User: The target is PTS system fructose-specific transporter subunit IIA, from Acholeplasma.

Target sequence: MKLLQLEHIEFDVTVENKDALFTYLANKLYDLNRVTGANEIKEALLKREKDISTGVGDGIGIPHTKDSSVLFPTVLYLRLKEVVPYEALDGISVKDVFCIVMPTSYNKEHLVILSKIAQALLDETKAKLIRTEENKEVVFEALKKEIMSVWN

Starting binder: QAEEILERFLRFVEKNDEKEEEKIFEILLELADIFDEEYVIFMIIYFLRLFIFKNKNDDDEFDEEEKEEEIKERMEEFIEKFKEFLRKRRRQ

In silico complex, binder last:
């Protein structure tokens, strides 16, 4: 199963709050057969989020975890229709969500993926393409190029 | 241990220019072979928060002296957040 597929990308996603966002992520992963249970992966994502909030500013969130419920390494990219408050104490809201889930049999590969996403977002031209392009296939190919070039 | 990763990270950030920003992630991935991933995750998240996205909405028309002071302030904030992170983990 590939790390990123076209159906892993969703635009105009509506969620009411951070908890609803994590429910949406978990249900998406389950419906795509990437995890054995939606409740288990939601709990794992929330547990990692409580340790260090994954909102990084500029409307970007990078929720991630390793968990025994994960069957295949998976990246999801969501564009939310409206910003969602994400870390209230630091005033961070999220509109773009890059979710990374990894089986526990992997060591640090989620950090490699996270770093490649971050590097792409540092490049203003790449970030603008990924975050604003309306053609989902164009966004998919752009993101795939950044994160799957090191996956081989 | 924790002090060593902080010092190495801050040294590279102090040298930061646009060409150097991408190299920081290569360094962090090398540190992931030595340090627990929680430290590396902290470094990635707070690097983005404090050095990449904090000033995105500001006019960065500072001269070199003002830029050096701004970087110093962000490094101090990074250190304080790291101390908070360490305290939180000790309470575990």
């Amino acid at each position: 199963m590939k790390l990123l597929q076209l159906e892993h990308i969703e635009f105009d996603v509506t969620v009411e709050n951070k908890d609803a966002l994590f429910t949406y992520l978990a249900n998406k992963l389950y419906d795509l057969n990437r995890v054995t249970g939606a409740n288990e992966i939601k709990e794992a994502l929330l547990k990692r989020e409580k340790d260090i909030s994954t909102g990084v500013g500029d409307g970007i969130g990078i929720p991630h975890t390793k968990d025994s419920s994960v069957l295949f390494p998976t990246v999801l990219y969501l564009r939310l229709k409206e910003v969602v408050p994400y870390e209230a104490l630091d005033g961070i809201s999220v509109k773009d969500v890059f979710c990374i889930v990894m089986p526990t049999s992997y060591n640090k590969e989620h950090l490699v993926i996270l770093s490649k996403i971050a590097q792409a977002l540092l490049d203003e031209t790449k970030a603008k393409l990924i975050r604003t392009e309306e053609n989902k296939e164009v966004v998919f190919e752009a993101l795939k190029k950044e994160i799957m070039s090191v996956w081989n | 241990q924790a002090e060593e990763i902080l010092e190495r990270f801050l040294r590279f950030v102090e040298k930061n220019d646009e060409k150097e920003e991408e190299k920081i992630f290569e360094i962090l991935l090398e540190l992931a072979d030595i340090f627990d991933e929680e430290y590396v995750i902290f470094m990635i998240i707070y690097f983005l928060r404090l050095f990449i996205f904090k000033n995105k909405n500001d006019d960065d028309e500072f001269d070199e002296e003002e830029k050096e002071e701004e970087i110093k302030e962000r490094m101090e904030e990074f250190i304080e957040k790291f101390k908070e992170f360490l305290r939180k983990r000790r309470r575990q």

All structures and binding shifts here are computed, not measured.

The first candidate changes binder phenylalanine 25 to valine, arginine 49 to lysine and arginine 74 to aspartate. Phe25 rests on the target's Ser115–Leu122 helix; Arg49 bonds to target backbone and Asp90. Would dropping it mean missing a better binder?

Expert: No, predicted binding falls sharply. No reliable complex emerges to show why.

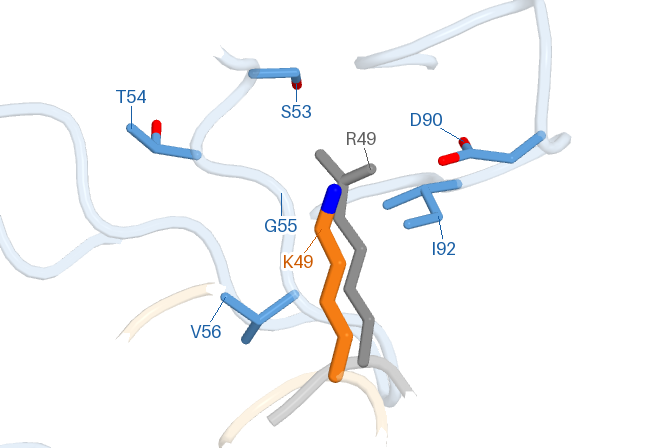
Arginine 49 to lysine near target Ser53, Gly55 and Asp90, with the old side chain gray, the new orange and target residues blue. These views use one predicted model apiece and draw its polar contacts as dashes; the text follows the consensus of the predictions, so the two can differ.

User: Tag this better, worse or tie: phenylalanine 35 to tryptophan, glutamate 37 to aspartate, isoleucine 41 to arginine and arginine 49 to proline. Glu37 pairs with target Lys66; Ile41 touches target His64 and Leu111.

Expert: Far worse, as modelled, with no dependable placement. Proline may disrupt the binder's third helix.

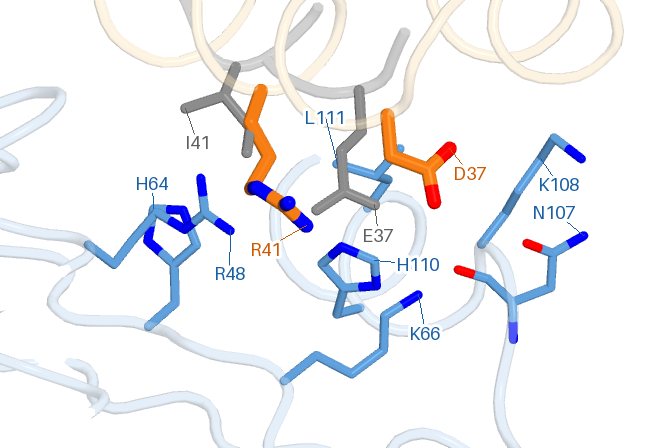
Isoleucine 41 to arginine and glutamate 37 to aspartate near target His64 and Lys66.

User: Do glutamate 21 to phenylalanine, phenylalanine 25 to serine, glutamate 37 to methionine and arginine 49 to tyrosine strengthen or weaken the complex? Glu21 grazes target Leu122.

Expert: They are predicted to weaken it greatly. Docking is uncertain, perhaps because three interface residues go at once.

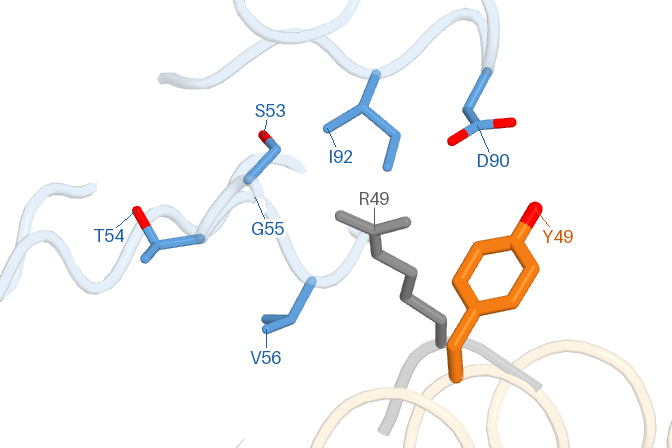
Arginine 49 to tyrosine, overlaid on the earlier pose, near target Val56 and Asp90.

User: Does the hold differ with glutamate 26 to aspartate, glutamate 38 to asparagine, arginine 49 to lysine and lysine 81 to glutamine? Glu38 skims target Asp51 and Ile52, and Lys81 skims target Asp90.

Expert: Yes, the predicted hold improves, making this the working design. Asp26 hydrogen-bonds to target Gln119, and Asn38 to target Arg48. Lys49 keeps the salt bridge to target Asp90, and binder Asp33 gains one to target Lys108. Removing an acid near target Asp51 may also help, though no change is isolated.

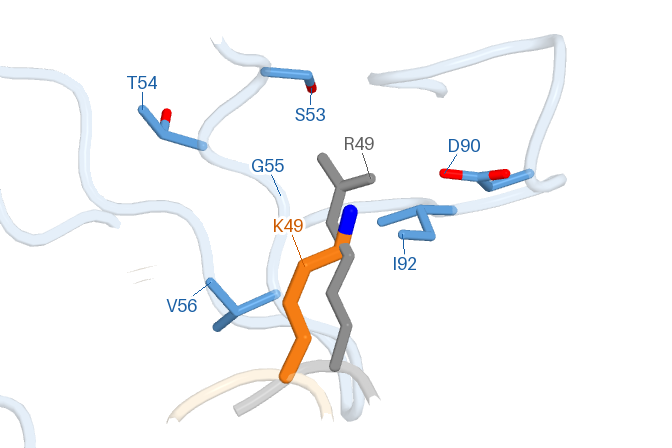
Arginine 49 to lysine near target Val56 and Asp90.

User: Should I expect a boost from glutamate 22 to histidine, phenylalanine 25 to isoleucine, isoleucine 41 to serine and isoleucine 52 to threonine? Glu22 grazes target Gln119; binder Ile52 lies against target Val56 and Gly57.

Expert: No, expect a steep decline. His22, Ser41 and Thr52 hydrogen-bond to target Gln119, His64 and Val56 respectively, but probably cannot replace the lost hydrophobic bulk.

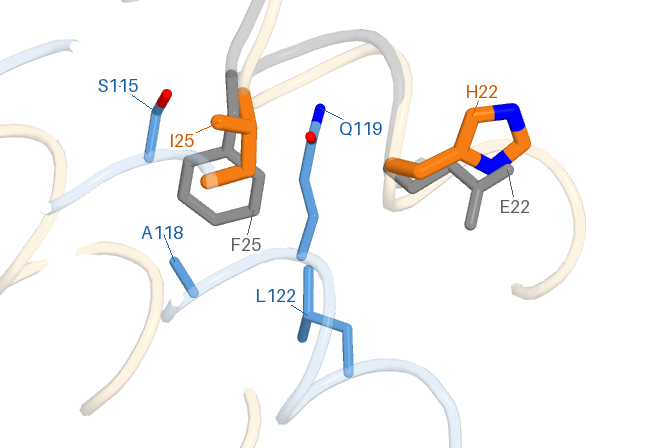
Phenylalanine 25 to isoleucine and glutamate 22 to histidine near target Gln119 and Leu122.

User: I'm tempted to drop glutamate 22 to histidine, isoleucine 41 to serine, lysine 54 to arginine and glutamate 68 to serine. Only Ile41 makes steady contact. Would I miss an improvement?

Expert: No, predicted binding is about the same, so the working design stays. Ser41 hydrogen-bonds to target Arg48 and His64, possibly offsetting lost packing.

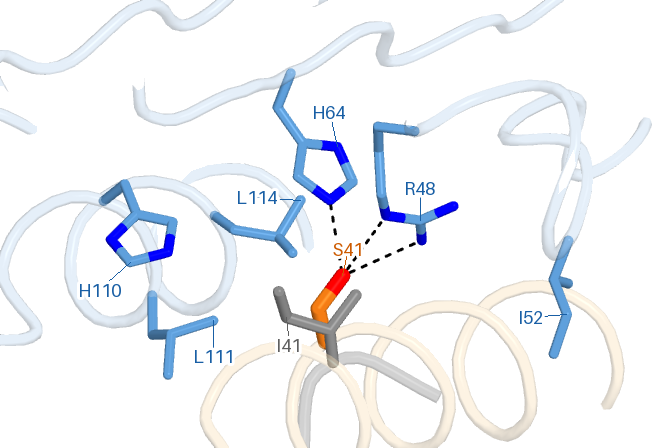
Isoleucine 41 to serine near target Arg48 and His64.

User: Better, worse or tie for aspartate 33 to glutamate, isoleucine 45 to tyrosine and leucine 48 to valine? Ile45 meets target Ile52 and Val56; Leu48 meets target Val56, Ala118 and Leu122.

Expert: Much worse in the prediction, with no trustworthy arrangement. Tyrosine may crowd the interface while valine leaves a gap.

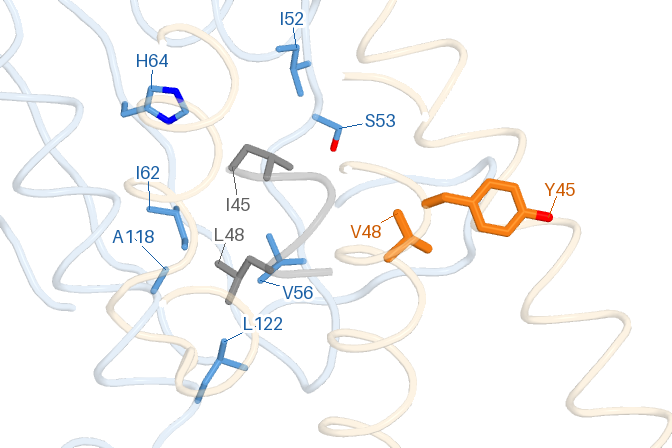
Isoleucine 45 to tyrosine and leucine 48 to valine, overlaid on the earlier pose, near target Val56 and Ala118.

User: Is the complex stronger or weaker with leucine 29 to phenylalanine, lysine 49 to methionine and asparagine 55 to proline? Leu29 covers target Leu111, Val112 and Ser115; Lys49 pairs with target Asp90.

Expert: Far weaker, as computed. The geometry is unresolved, but methionine cannot form a salt bridge, and phenylalanine may fit poorly.

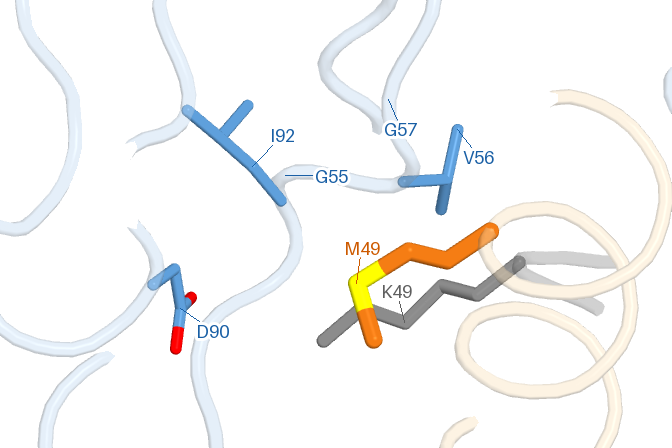
Lysine 49 to methionine near target Val56 and Asp90.

User: Do phenylalanine 25 to isoleucine, aspartate 33 to proline, isoleucine 41 to serine and glutamate 73 to lysine alter the grip? Phe25 contacts target Ala118, Gln119 and Leu122.

Expert: Yes, the modelled grip loosens. Ile25 reaches target Ser115 and Gln119 but loses Ala118 and Leu122, a plausible cause. The bridge to target Lys108 also goes.

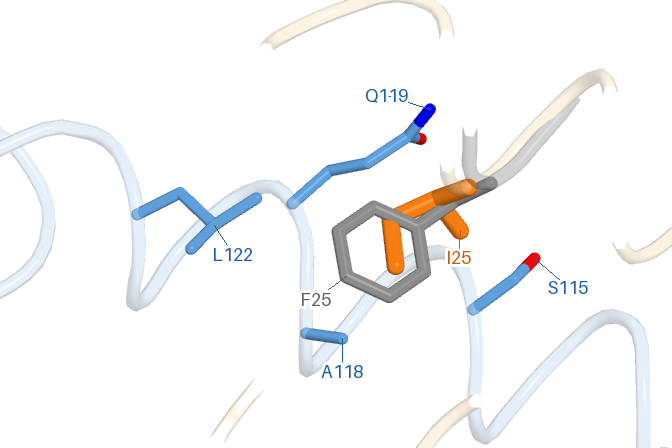
Phenylalanine 25 to isoleucine near target Ala118 and Leu122.

User: Is a boost likely from phenylalanine 25 to tryptophan, aspartate 33 to tryptophan, isoleucine 41 to serine and isoleucine 45 to tyrosine? All four contact the target.

Expert: No, expect a large decline. No convincing complex forms; three bigger side chains may not fit.

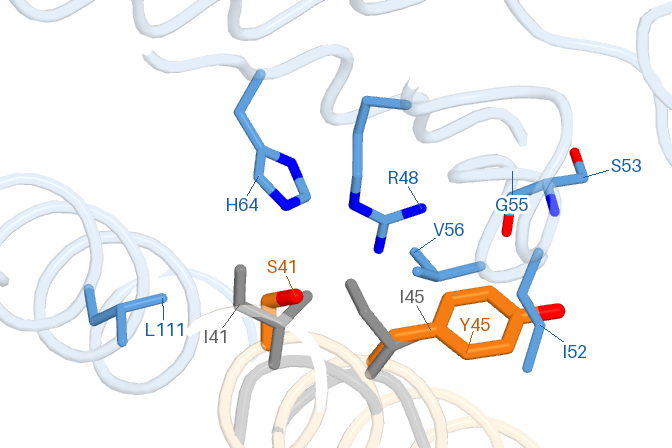
Isoleucine 45 to tyrosine and isoleucine 41 to serine near target Val56 and His64.

User: Would skipping glutamate 37 to asparagine, leucine 48 to tyrosine and phenylalanine 51 to threonine cost me a better binder? Leu48 and Phe51 both touch target Leu122.

Expert: No, computed binding drops steeply, leaving the placement unclear. Disturbed packing and lost charge pairing with target Lys66 could both contribute.

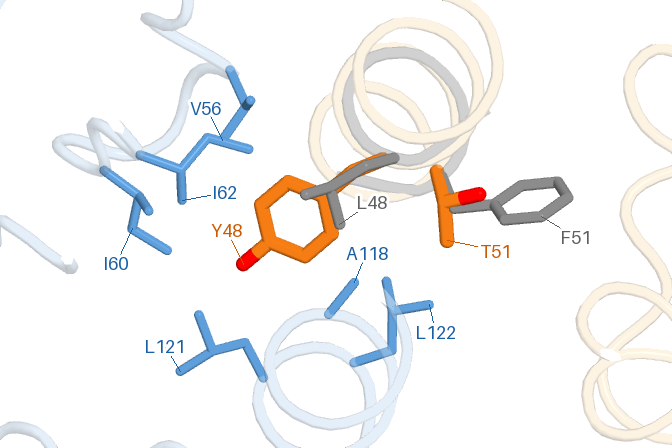
Leucine 48 to tyrosine and phenylalanine 51 to threonine near target Val56 and Leu122.

User: How would you tag aspartate 33 to glutamate, isoleucine 41 to valine, phenylalanine 51 to leucine and isoleucine 52 to serine? Binder Ile52 sits on the target's Val56 loop.

Expert: Far worse, by prediction. Val41 and Leu51 keep their partners, but Glu33 only grazes target Lys108, and Ser52 trades target Val56 for a bond to the Asp58 backbone. As with threonine, a polar residue may suit this spot poorly.

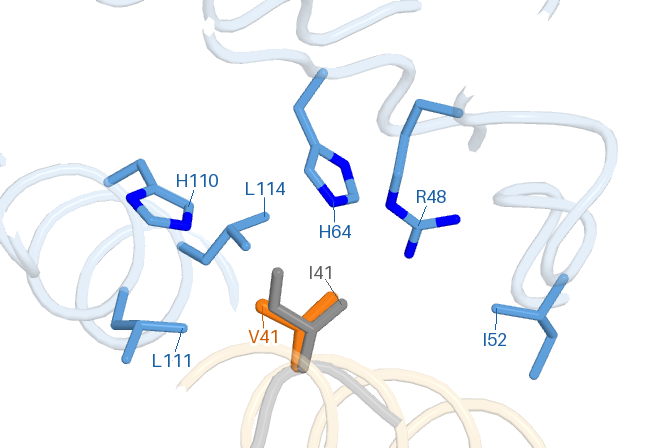
Isoleucine 41 to valine near target His64 and Leu111.

User: Do asparagine 16 to aspartate, phenylalanine 25 to valine, glutamate 68 to serine and isoleucine 71 to alanine strengthen or weaken binding? Only Phe25 steadily touches the target.

Expert: They greatly weaken predicted binding, with no settled docking. Losing the ring is a likely cause, though the others could affect folding.

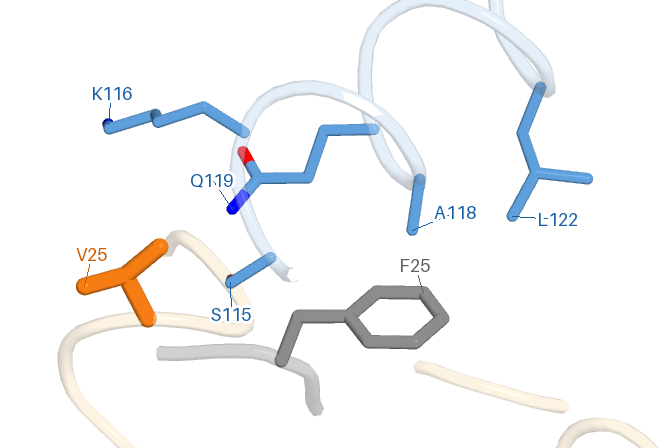
Phenylalanine 25 to valine, overlaid on the earlier pose, near target Ala118 and Leu122.

User: Does the hold shift with asparagine 38 to tyrosine, lysine 72 to glutamate, glutamate 80 to lysine and arginine 91 to glutamate? Only Asn38 has a steady partner, target Arg48.

Expert: Yes, much of the predicted hold is lost. Tyrosine may be too bulky, but there is no reliable structure to check.

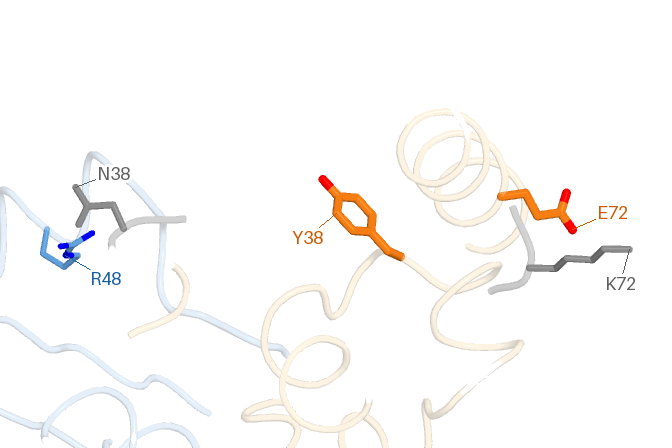
Asparagine 38 to tyrosine and lysine 72 to glutamate, overlaid on the earlier pose, with target Arg48.

User: Should binding rise with alanine 32 to serine, glutamate 37 to histidine, phenylalanine 42 to glutamate and lysine 49 to alanine? Ala32 touches target Lys108; Phe42 touches target Ile52.

Expert: No, expect a sharp fall. The salt bridges to target Lys66 and Asp90 vanish, and Glu42 sits near target Asp51, suggesting a charge mismatch.

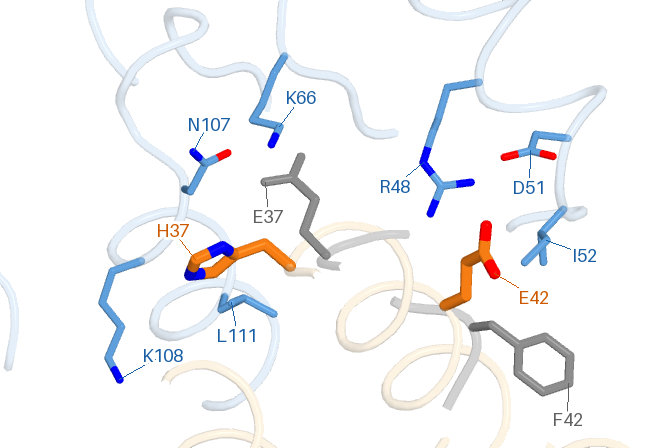
Glutamate 37 to histidine and phenylalanine 42 to glutamate near target Lys66 and Asp51.

User: I'm tempted to drop phenylalanine 35 to leucine, phenylalanine 42 to asparagine and glutamate 70 to isoleucine. Only Phe42 has a steady contact, target Ile52. Would I miss a better binder?

Expert: Yes, predicted binding improves, and this becomes the working design. Asn42 still touches target Ile52 and adds a hydrogen bond to target Arg48, while binder Ile45 shifts onto target His64. The new bond may explain the gain, though the three changes come together.

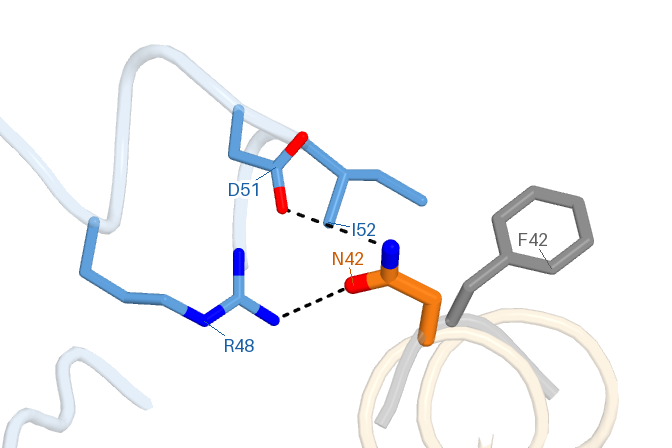
Phenylalanine 42 to asparagine near target Arg48 and Ile52.

User: Better, worse or tie for glutamine 1 to glycine, aspartate 33 to proline and lysine 56 to valine? Asp33 pairs with target Lys108; Lys56 skims target Asp58.

Expert: A predicted tie, so the working design stays. Pro33 loses the salt bridge, which therefore seems dispensable.

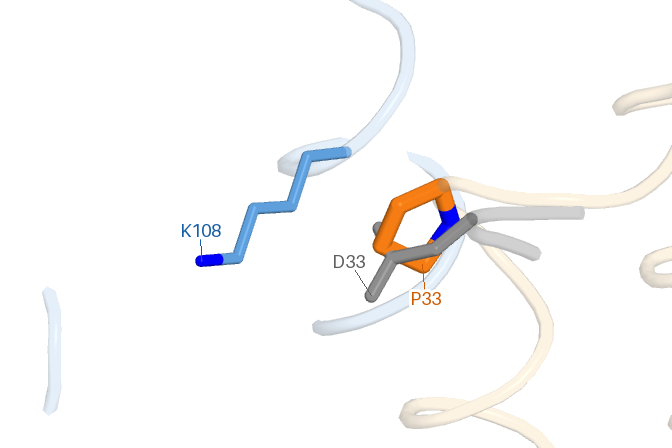
Aspartate 33 to proline near target Lys108.

User: Do leucine 29 to phenylalanine, aspartate 33 to glutamate and isoleucine 45 to tryptophan strengthen or weaken the complex? Ile45 rests on target His64.

Expert: They weaken the modelled complex severely. No credible fit emerges, possibly because the rings crowd the interface.

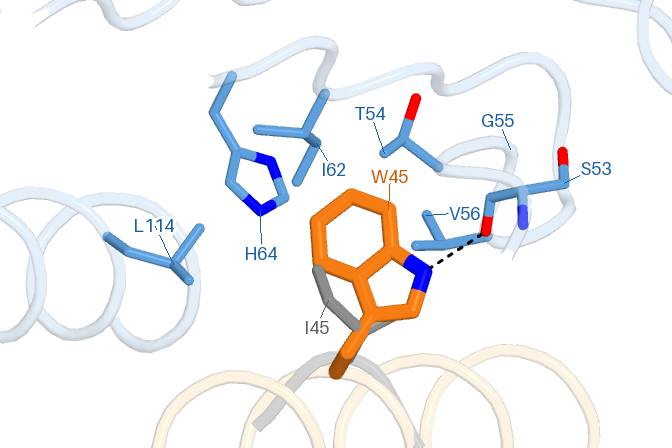
Isoleucine 45 to tryptophan near target Val56 and His64.

User: Which design comes out best, and what does this target want?

Expert: The best is predicted to bind far better than the start: QAEEILERFLRFVEKNDEKEEEKIFDILLELADILDENYVINMIIYFLKLFIFKNKNDDDEFDEEEKEEIIKERMEEFIEQFKEFLRKRRRQ

It carries glutamate 26 to aspartate, phenylalanine 35 to leucine, glutamate 38 to asparagine, phenylalanine 42 to asparagine, arginine 49 to lysine, glutamate 70 to isoleucine and lysine 81 to glutamine.

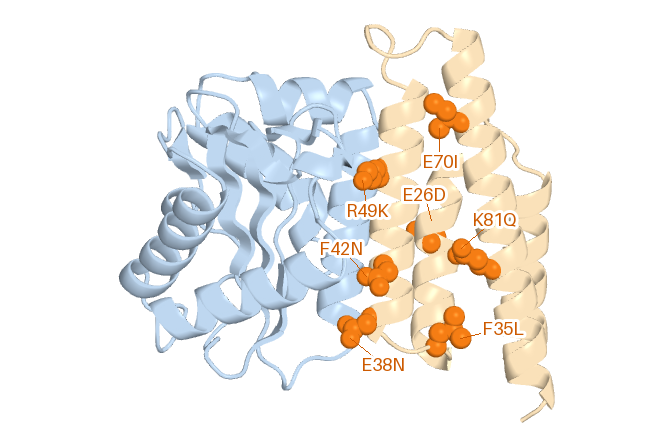
The final complex, target pale blue and binder pale orange, with changed side chains as orange spheres.

The predictions favor a hydrophobic binder face: aromatic Phe25 and Phe51 and aliphatic Leu29, Val40, Ile44 and Leu48 along the target's Leu111–Leu122 helix, Ile41 and Ile45 on target His64, and Ile52 on the target's Val56 loop. Around it, they favor acidic Glu37 facing target Lys66, a neutral hydrogen-bonding residue at 38 or 42 near target Arg48, and lysine at 49, although its bridge to target Asp90 is absent from the final model. Binder positions 33 and 41 appear more tolerant.

Candidates fare poorly when they shrink binder Phe25, put rings at 29, 45 or 48, make 52 polar, or place an acid at 42. Because every candidate combines changes, these preferences remain inferences.